Engineer: The target is an FeS cluster biogenesis domain-containing protein from Bacillota: MKINITNTAKENLDKILEASGKEYFKLVPGSRSCCDIIFTLVASDKSENDKMYENDKYKFLIEEDLDGIYDKIDVDYITEGFTKGFSIVAK

The starting nanobody, numbered sequentially, is: EVQLVESGGGLVQAGGSLGLSCSASGLTVSDYDMGWYRQAPGKQREFVARIYRDGDTLYADTVKGRFTISRDNAKNTVYLQMNSLKPEDTAVYYCSSGLGNVILYWGQGTLVTVSS

Predicted starting complex, target first:
């Protein structure tokens, strides 16, 4: 599984690391959309059942039950429109 | 140390109005997406309103047109003006700071009770 991260997402991920003091971003299933799984994230410690994926310095955790389902996860931060924040879409 | 301190909660009759304040220390409110969440007894905490770093706002459908979030950067304070209050608005209201939907800090909460 490959995790892609945009520059705007990296800027905001850095703020989370600084503020939380945690090392990992746990990907948690959010609301469902047609054809896509939407994730949110939480700064976290690693648990035994988590699988770790790394891109650059950023470490992501996904529960073992969800691992192997998706080819890639795109992590972006939306700065346009009225709903702004992390956009995390698995494909 | 980051602290978010809510004030202005209390008892109000249905149809009334109440203004909440959130005083921040240890962070600058203009650097974060500031928000309000609420939790009624026996329910999950739910989103109420957010004011983004760029000044845009977002509201839950249940409060649109009745509640207004605002920010005073000089006072490092966020406000929630609540009008046309209903008994179902009864909850503990929490101030939050974060990045979009990812919350980094919570206040201790202030109770709002709306009586019929």
């Amino acid at each position: 599984m490959k995790i892609n991260i945009t520059n705007t997402a990296k800027e905001n991920l850095d703020k989370i690391l600084e503020a939380s003091g945690k090392e990992y971003f746990k990907l948690v299933p959010g609301s469902r959309s047609c054809c896509d799984i939407i994730f949110t994230l939480v700064a976290s410690d690693k648990s035994e059942n988590d699988k770790m994926y790394e891109n650059d310095k950023y470490k992501f955790l996904i529960e073992e039950d969800l691992d192997g389902i998706y080819d890639k996860i795109d992590v972006d931060y939306i700065t346009e429109g009225f709903t702004k924040g992390f956009s995390i879409v698995a494909k | 140390e980051v602290q978010l301190v809510e004030s202005g909660g209390g008892l109000v009759q249905a149809g009334g109005s109440l203004g909440l304040s959130c005083s921040a220390s240890g962070l600058t409110v203009s650097d974060y997406d500031m928000g309000w969440y609420r939790q009624a007894p026996g329910k999950q905490r739910e989103f109420v309103a957010r004011i983004y770093r760029d000044g845009d706002t977002l509201y839950a459908d249940t409060v649109k047109g009745r509640f207004t979030i605002s920010r005073d950067n000089a006072k490092n304070t966020v406000y929630l003006q609540m009008n046309s209050l209903k008994p179902e608005d009864t909850a503990v209201y929490y101030c939050s700071s974060g990045l979009g939907n990812v919350i980094l800090y919570w206040g201790q909460g202030t109770l709002v009770t709306v009586s019929s």

Analyst: All structures and binding effects here are computed by a model, not measured.

Engineer: What happens with Asp33→Asn in the binder's CDR1, plus Asp56→Pro and Leu58→Gln in CDR2?

Analyst: Computed binding goes down sharply. The binder loses Asp33's hydrogen bond to target Tyr77 and Asp56's salt bridge to target Lys84. It adopts another pose, with Gln58 grazing target Cys35. The three mutations share the blame, since none is isolated here.

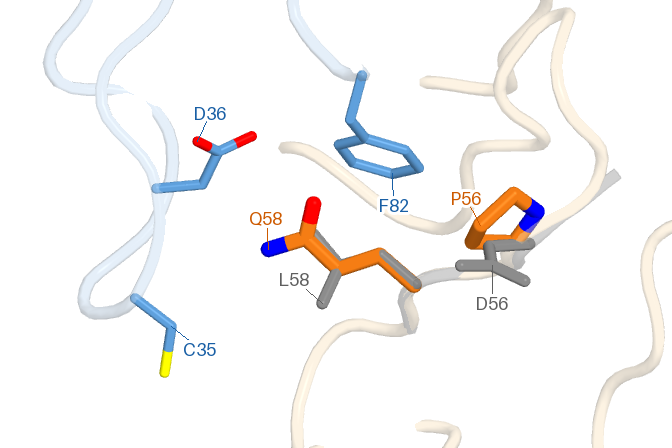
Asp56→Pro and Leu58→Gln near target Cys35, Asp36 and Phe82, with the old binder overlaid on the new pose (old side chains gray, new orange, target blue). Here and below, any dashes link polar atoms that lie close in one sampled model; the discussion ignores those that don't recur across predictions.

Engineer: And Leu58→Ile alone?

Analyst: Predicted binding is essentially unchanged, so the starting design remains the running best. Leucine only brushes target Phe82 and Thr83, while isoleucine rests against Phe82. That extra hydrophobic contact seems to matter little.

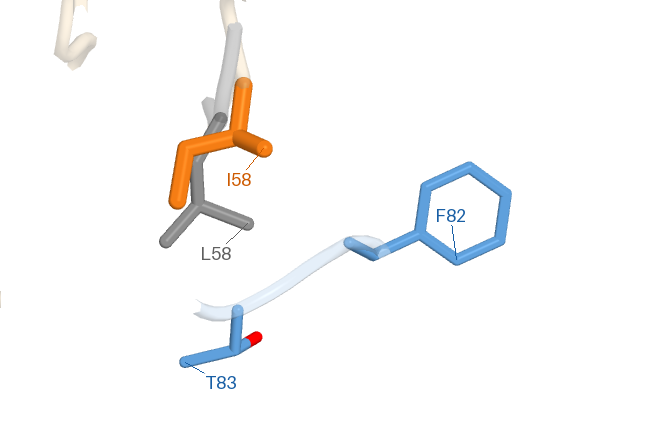
Leu58→Ile beside target Phe82 and Thr83.

Engineer: What about Asp33→Gly?

Analyst: That is a large predicted loss. Glycine has no side chain to hydrogen-bond with target Tyr77, and the model cannot place the binder reliably. Added flexibility in CDR1 may also contribute.

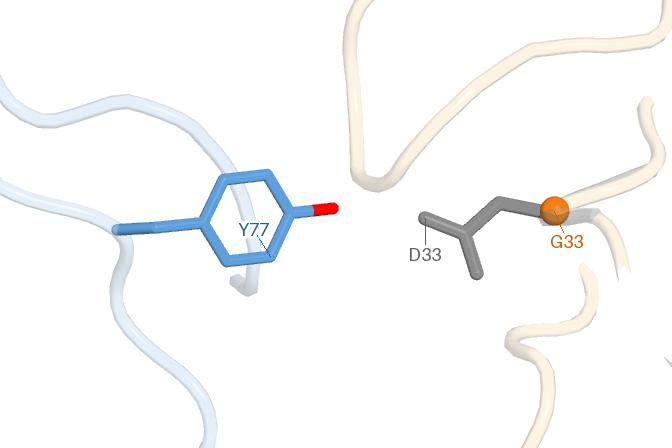
Asp33→Gly near target Tyr77, overlaid on the earlier pose.

Engineer: How do Tyr52→Gln and Leu58→Tyr in CDR2 fare with Gly100→Met in CDR3?

Analyst: The mutant is a far poorer predicted binder, with no dependable pose. In the running best, Tyr52 lies against target Lys84 and hydrogen-bonds to its backbone, while Gly100's backbone bonds to target Tyr77. Losing the ring or crowding the glycine site could hurt, but the effects cannot be separated.

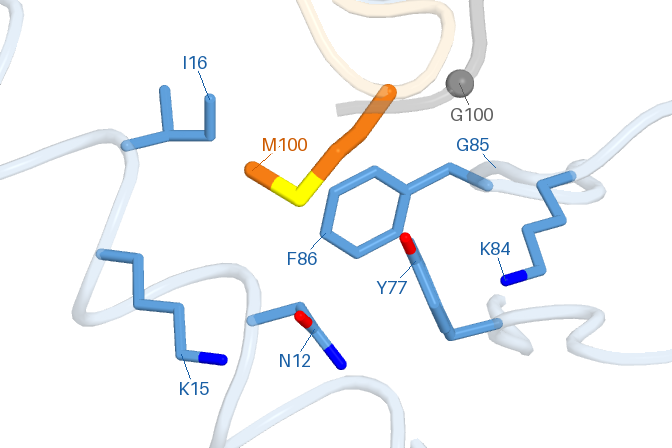
Gly100→Met among target Asn12, Lys15, Ile16, Tyr77 and Lys84 to Phe86.

Engineer: What does Leu104→Ile do in CDR3?

Analyst: It is predicted to bind more tightly and becomes the running best. Leucine contacts only target Ile16, whereas isoleucine also reaches Ala19 and Ser20. Branching nearer the backbone probably suits this helix surface better.

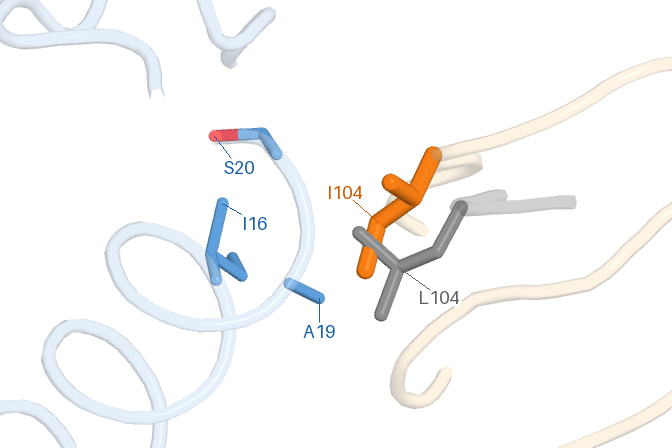
Leu104→Ile beside target Ile16, Ala19 and Ser20.

Engineer: On that background, what about Asp56→Arg?

Analyst: Computed binding drops steeply, and the pose becomes uncertain. Aspartate forms a salt bridge with target Lys84. Arginine would bring a long, positive side chain toward that positive lysine, so repulsion is a plausible cause.

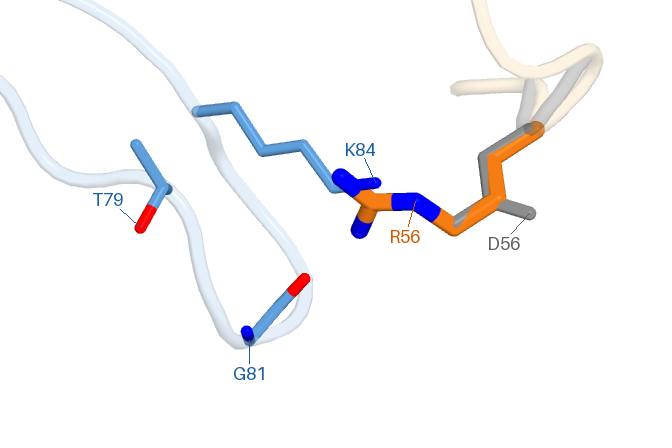
Asp56→Arg near target Thr79, Gly81 and Lys84, overlaid on the earlier pose.

Engineer: Suppose we combine Tyr52→Asp and Arg53→Phe in CDR2 with Val102→Ala in CDR3?

Analyst: The mutant badly underperforms in silico. Position 52 lets go of target Lys84, and position 53 loses its hydrogen bonds to target Asn12 and Tyr77. The smaller Ala102 keeps target Leu41 and Phe86 but no longer reaches Ile16. The binder's Ile103 gains backbone bonds to target Leu41 and Ala43, but these apparently cannot compensate, especially as binder Asp33, Asp56 and Gly100 also lose their polar contacts.

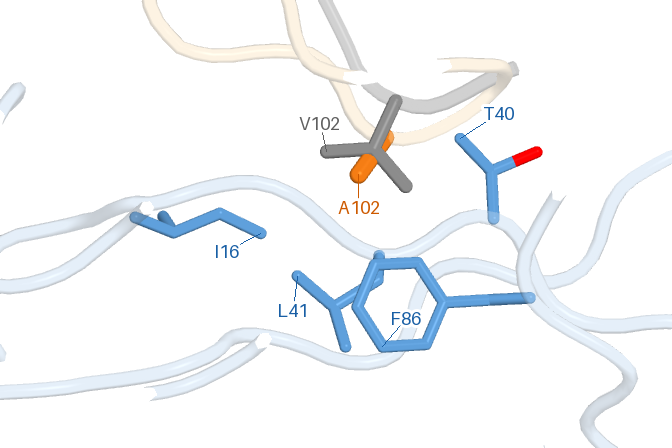
Val102→Ala beside target Ile16, Thr40, Leu41 and Phe86.

Engineer: And Leu99→Val, Gly100→Val and Tyr105→Met, all in CDR3?

Analyst: Together they give a large predicted loss and no trustworthy pose. Beforehand, Leu99 sits against target Asn12, Lys15 and Ile16, Gly100 bonds to target Tyr77, and Tyr105 hydrogen-bonds to the backbone of target Ala19. Methionine lacks tyrosine's hydroxyl, and valine may not fit where glycine does, though neither explanation is tested separately.

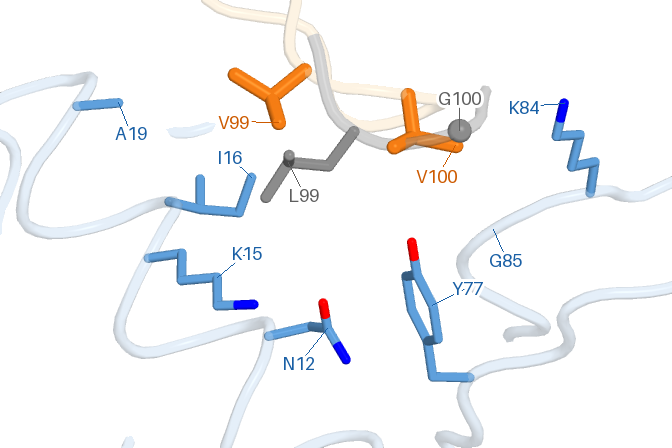
Leu99→Val and Gly100→Val near target Asn12, Lys15, Ile16, Ala19, Tyr77, Lys84 and Gly85.

Engineer: What about Leu99→Val by itself?

Analyst: This is a better predicted binder and the new running best. Valine keeps target Asn12, Lys15 and Ile16 and adds Tyr77, while binder Arg53 now leans on Lys15. The shorter side chain may let the surfaces settle closer. It also suggests that the previous loss involves the mutations at 100 or 105.

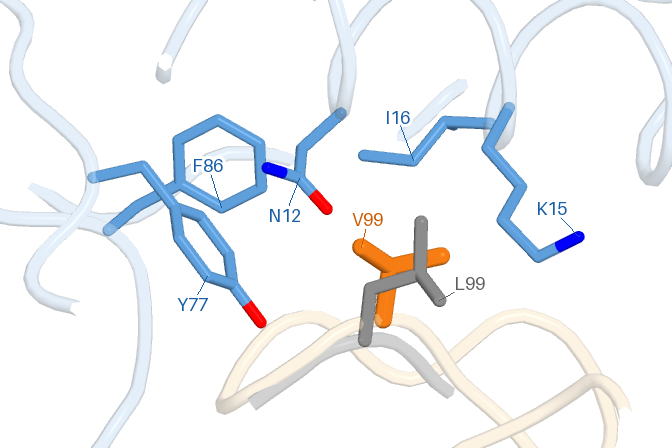
Leu99→Val among target Asn12, Lys15, Ile16, Tyr77 and Phe86.

Engineer: How does Asp33→Met fare?

Analyst: It is predicted to bind much more weakly, with no clear placement on the target. Methionine cannot reproduce the hydrogen bond to target Tyr77. Since both glycine and methionine do poorly, the site seems to need aspartate's particular shape or charge.

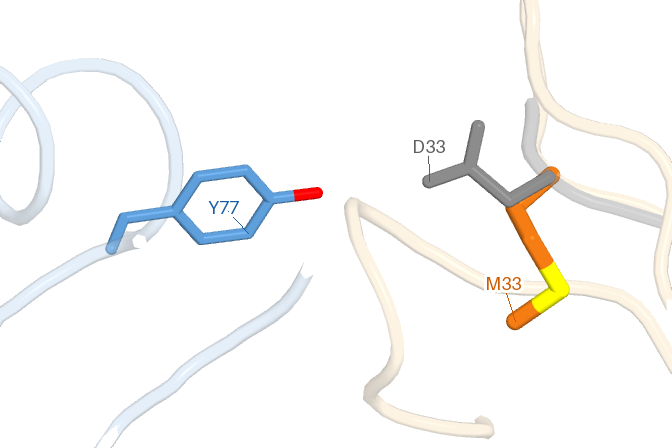
Asp33→Met near target Tyr77, overlaid on the earlier pose.

Engineer: And its CDR1 neighbour, Tyr32→His?

Analyst: Computed binding stays about level, so the running best stands. Tyrosine covers target Lys15 and Ala19, while the smaller histidine just skims Ala19. Hydrogen bonds from binder Asp31 to target Lys15, Asp33 to Tyr77 and Arg53 to Asn12 also disappear. The contacts don't explain why this costs so little.

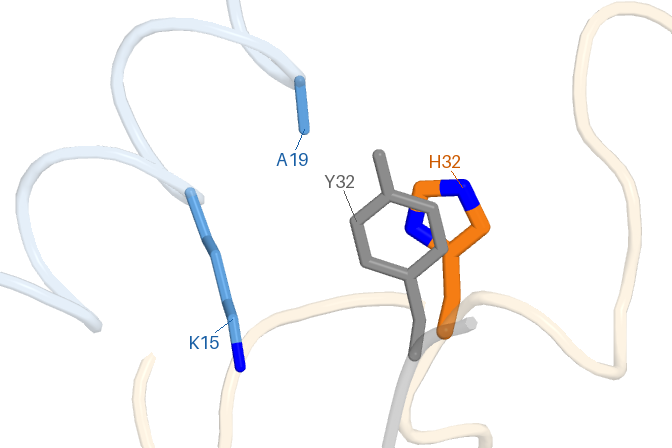
Tyr32→His beside target Lys15 and Ala19.

Engineer: What comes of Tyr32→Met with Arg53→Asp and Thr57→Ile?

Analyst: The mutant outperforms the running best in silico and replaces it. Arg53 hydrogen-bonds to target Asn12 and Tyr77 but puts a positive charge beside target Lys15. Asp53 trades those bonds for a salt bridge with that lysine. Met32 keeps only target Ala19, and CDR2 position 57 has no lasting contact either way. The charge reversal is the likeliest contributor, though it is not isolated.

The gain comes despite binder Asp31 losing its bond to Lys15, and binder Asp33 and Val99 both losing Tyr77. Asp33 may therefore matter for more than that hydrogen bond, perhaps by shaping the loops.

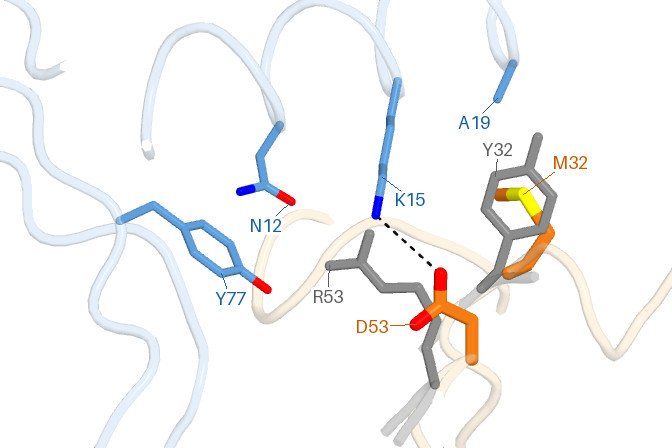
Arg53→Asp and Tyr32→Met near target Asn12, Lys15, Ala19 and Tyr77.

Engineer: What about Leu58→Met on this background?

Analyst: There is no appreciable predicted change, and leucine stays. Both side chains rest on target Thr83. Given the similar result with isoleucine, this position appears tolerant of medium-sized hydrophobic residues.

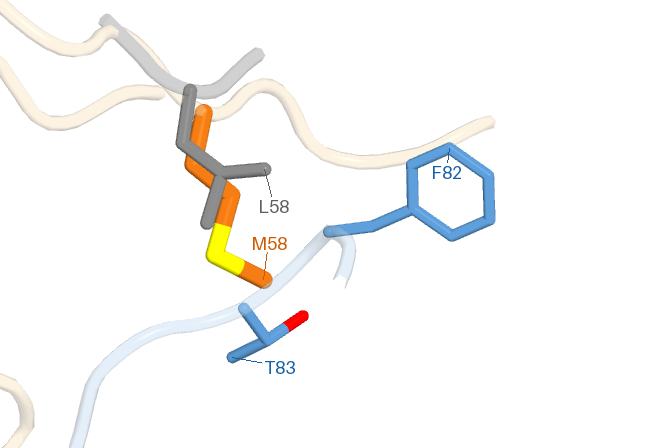
Leu58→Met beside target Phe82 and Thr83.

Engineer: And Val99→Thr?

Analyst: Computed binding falls a long way. Threonine keeps target Ile16 but loses Asn12 and Lys15. Elsewhere, binder Asp53 loses its salt bridge and Leu58 leaves target Thr83. Threonine is shaped much like valine, with a hydroxyl replacing a methyl, so the site probably demands a nonpolar side chain.

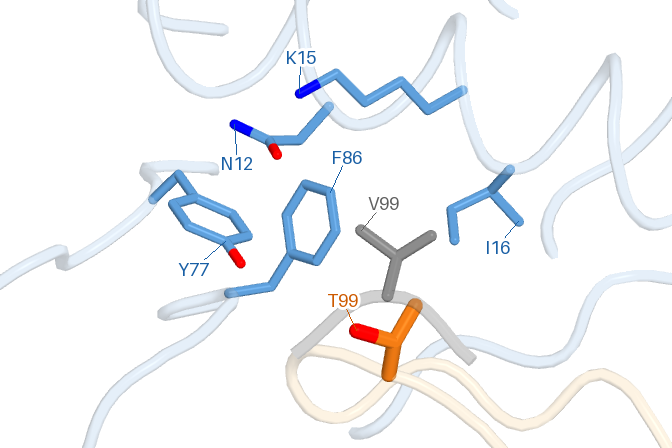
Val99→Thr among target Asn12, Lys15, Ile16, Tyr77 and Phe86.

Engineer: What does Tyr52→Arg do?

Analyst: It makes a much poorer predicted binder, with an unresolved pose. Tyrosine offers a flat ring against target Lys84 and a hydrogen bond to its backbone. Arginine removes the ring and adds a like charge. The mutants carrying glutamine or aspartate here also fare badly, albeit with other mutations, so the ring may be what counts.

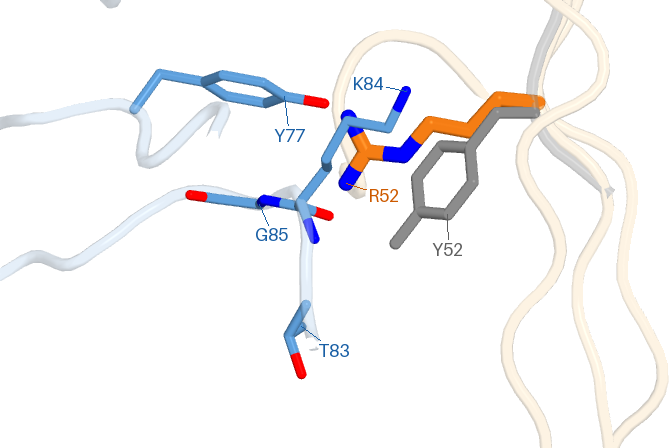
Tyr52→Arg near target Tyr77, Thr83, Lys84 and Gly85, overlaid on the earlier pose.

Engineer: How about Asp56→Pro on its own?

Analyst: Predicted binding holds roughly steady, and the running best keeps aspartate. Proline gives up the salt bridge to target Lys84 and nestles against target Phe82 instead, while binder Asp53 loses its bridge to target Lys15. Hydrophobic contact may offset these losses. Arginine's earlier penalty thus probably reflects its charge or bulk more than the missing bridge.

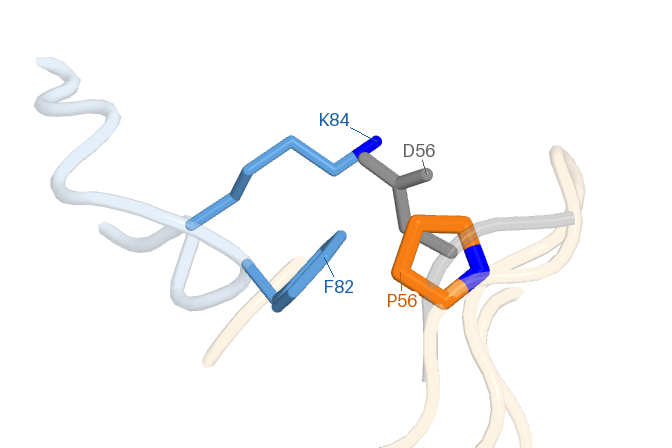
Asp56→Pro beside target Phe82 and Lys84.

Engineer: And Asn101→Ser in CDR3?

Analyst: The result is a large predicted loss. Asparagine lies over target Gly85 and hydrogen-bonds to the backbone of target Phe86. Serine holds neither contact, probably because it is too short to reach that strand. Binder Val99 regains target Tyr77, but that does not make up the difference.

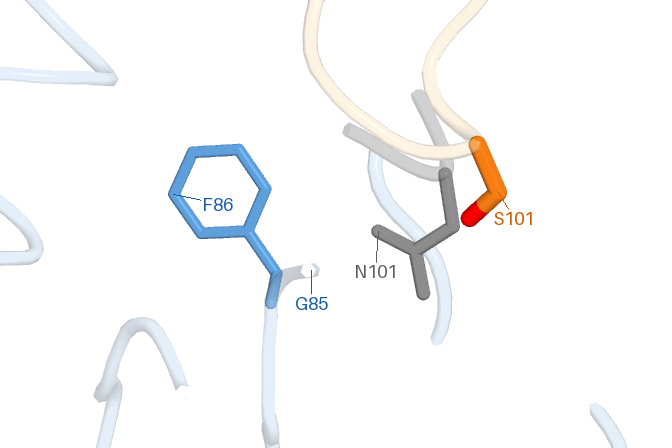
Asn101→Ser beside target Gly85 and Phe86.

Engineer: Which design is best overall?

Analyst: The one carrying Tyr32→Met, Arg53→Asp, Thr57→Ile, Leu99→Val and Leu104→Ile. It is predicted to bind far more tightly than the start, with a confidently modelled interface. Its sequence is: EVQLVESGGGLVQAGGSLGLSCSASGLTVSDMDMGWYRQAPGKQREFVARIYDDGDILYADTVKGRFTISRDNAKNTVYLQMNSLKPEDTAVYYCSSGVGNVIIYWGQGTLVTVSS

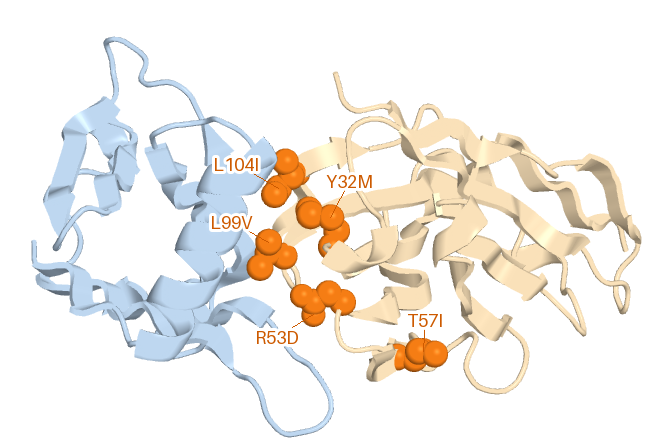
The final complex, with the target pale blue, the binder pale orange and side chains that differ from the start as orange spheres.

Engineer: So what does this target want from a binder?

Analyst: The predictions favor branched, nonpolar CDR3 side chains: Val99 and Ile104 against the target helix around Ile16, and Val102 between target Ile16, Leu41 and Phe86. They favor binder Asn101 reaching the backbone of target Phe86 and binder Tyr52 lying against target Lys84.

The best design also meets the target's lysines with acids, Asp53 at Lys15 and Asp54 and Asp56 at Lys84, although proline can stand in at 56. Binder positions 32 and 58 allow some variation.

The predictions argue against arginine at 52 or 56, a polar residue at 99, a shorter one at 101, and replacing Asp33. Keeping binder Gly100 and Tyr105 is prudent, though the evidence there comes only from combined mutations.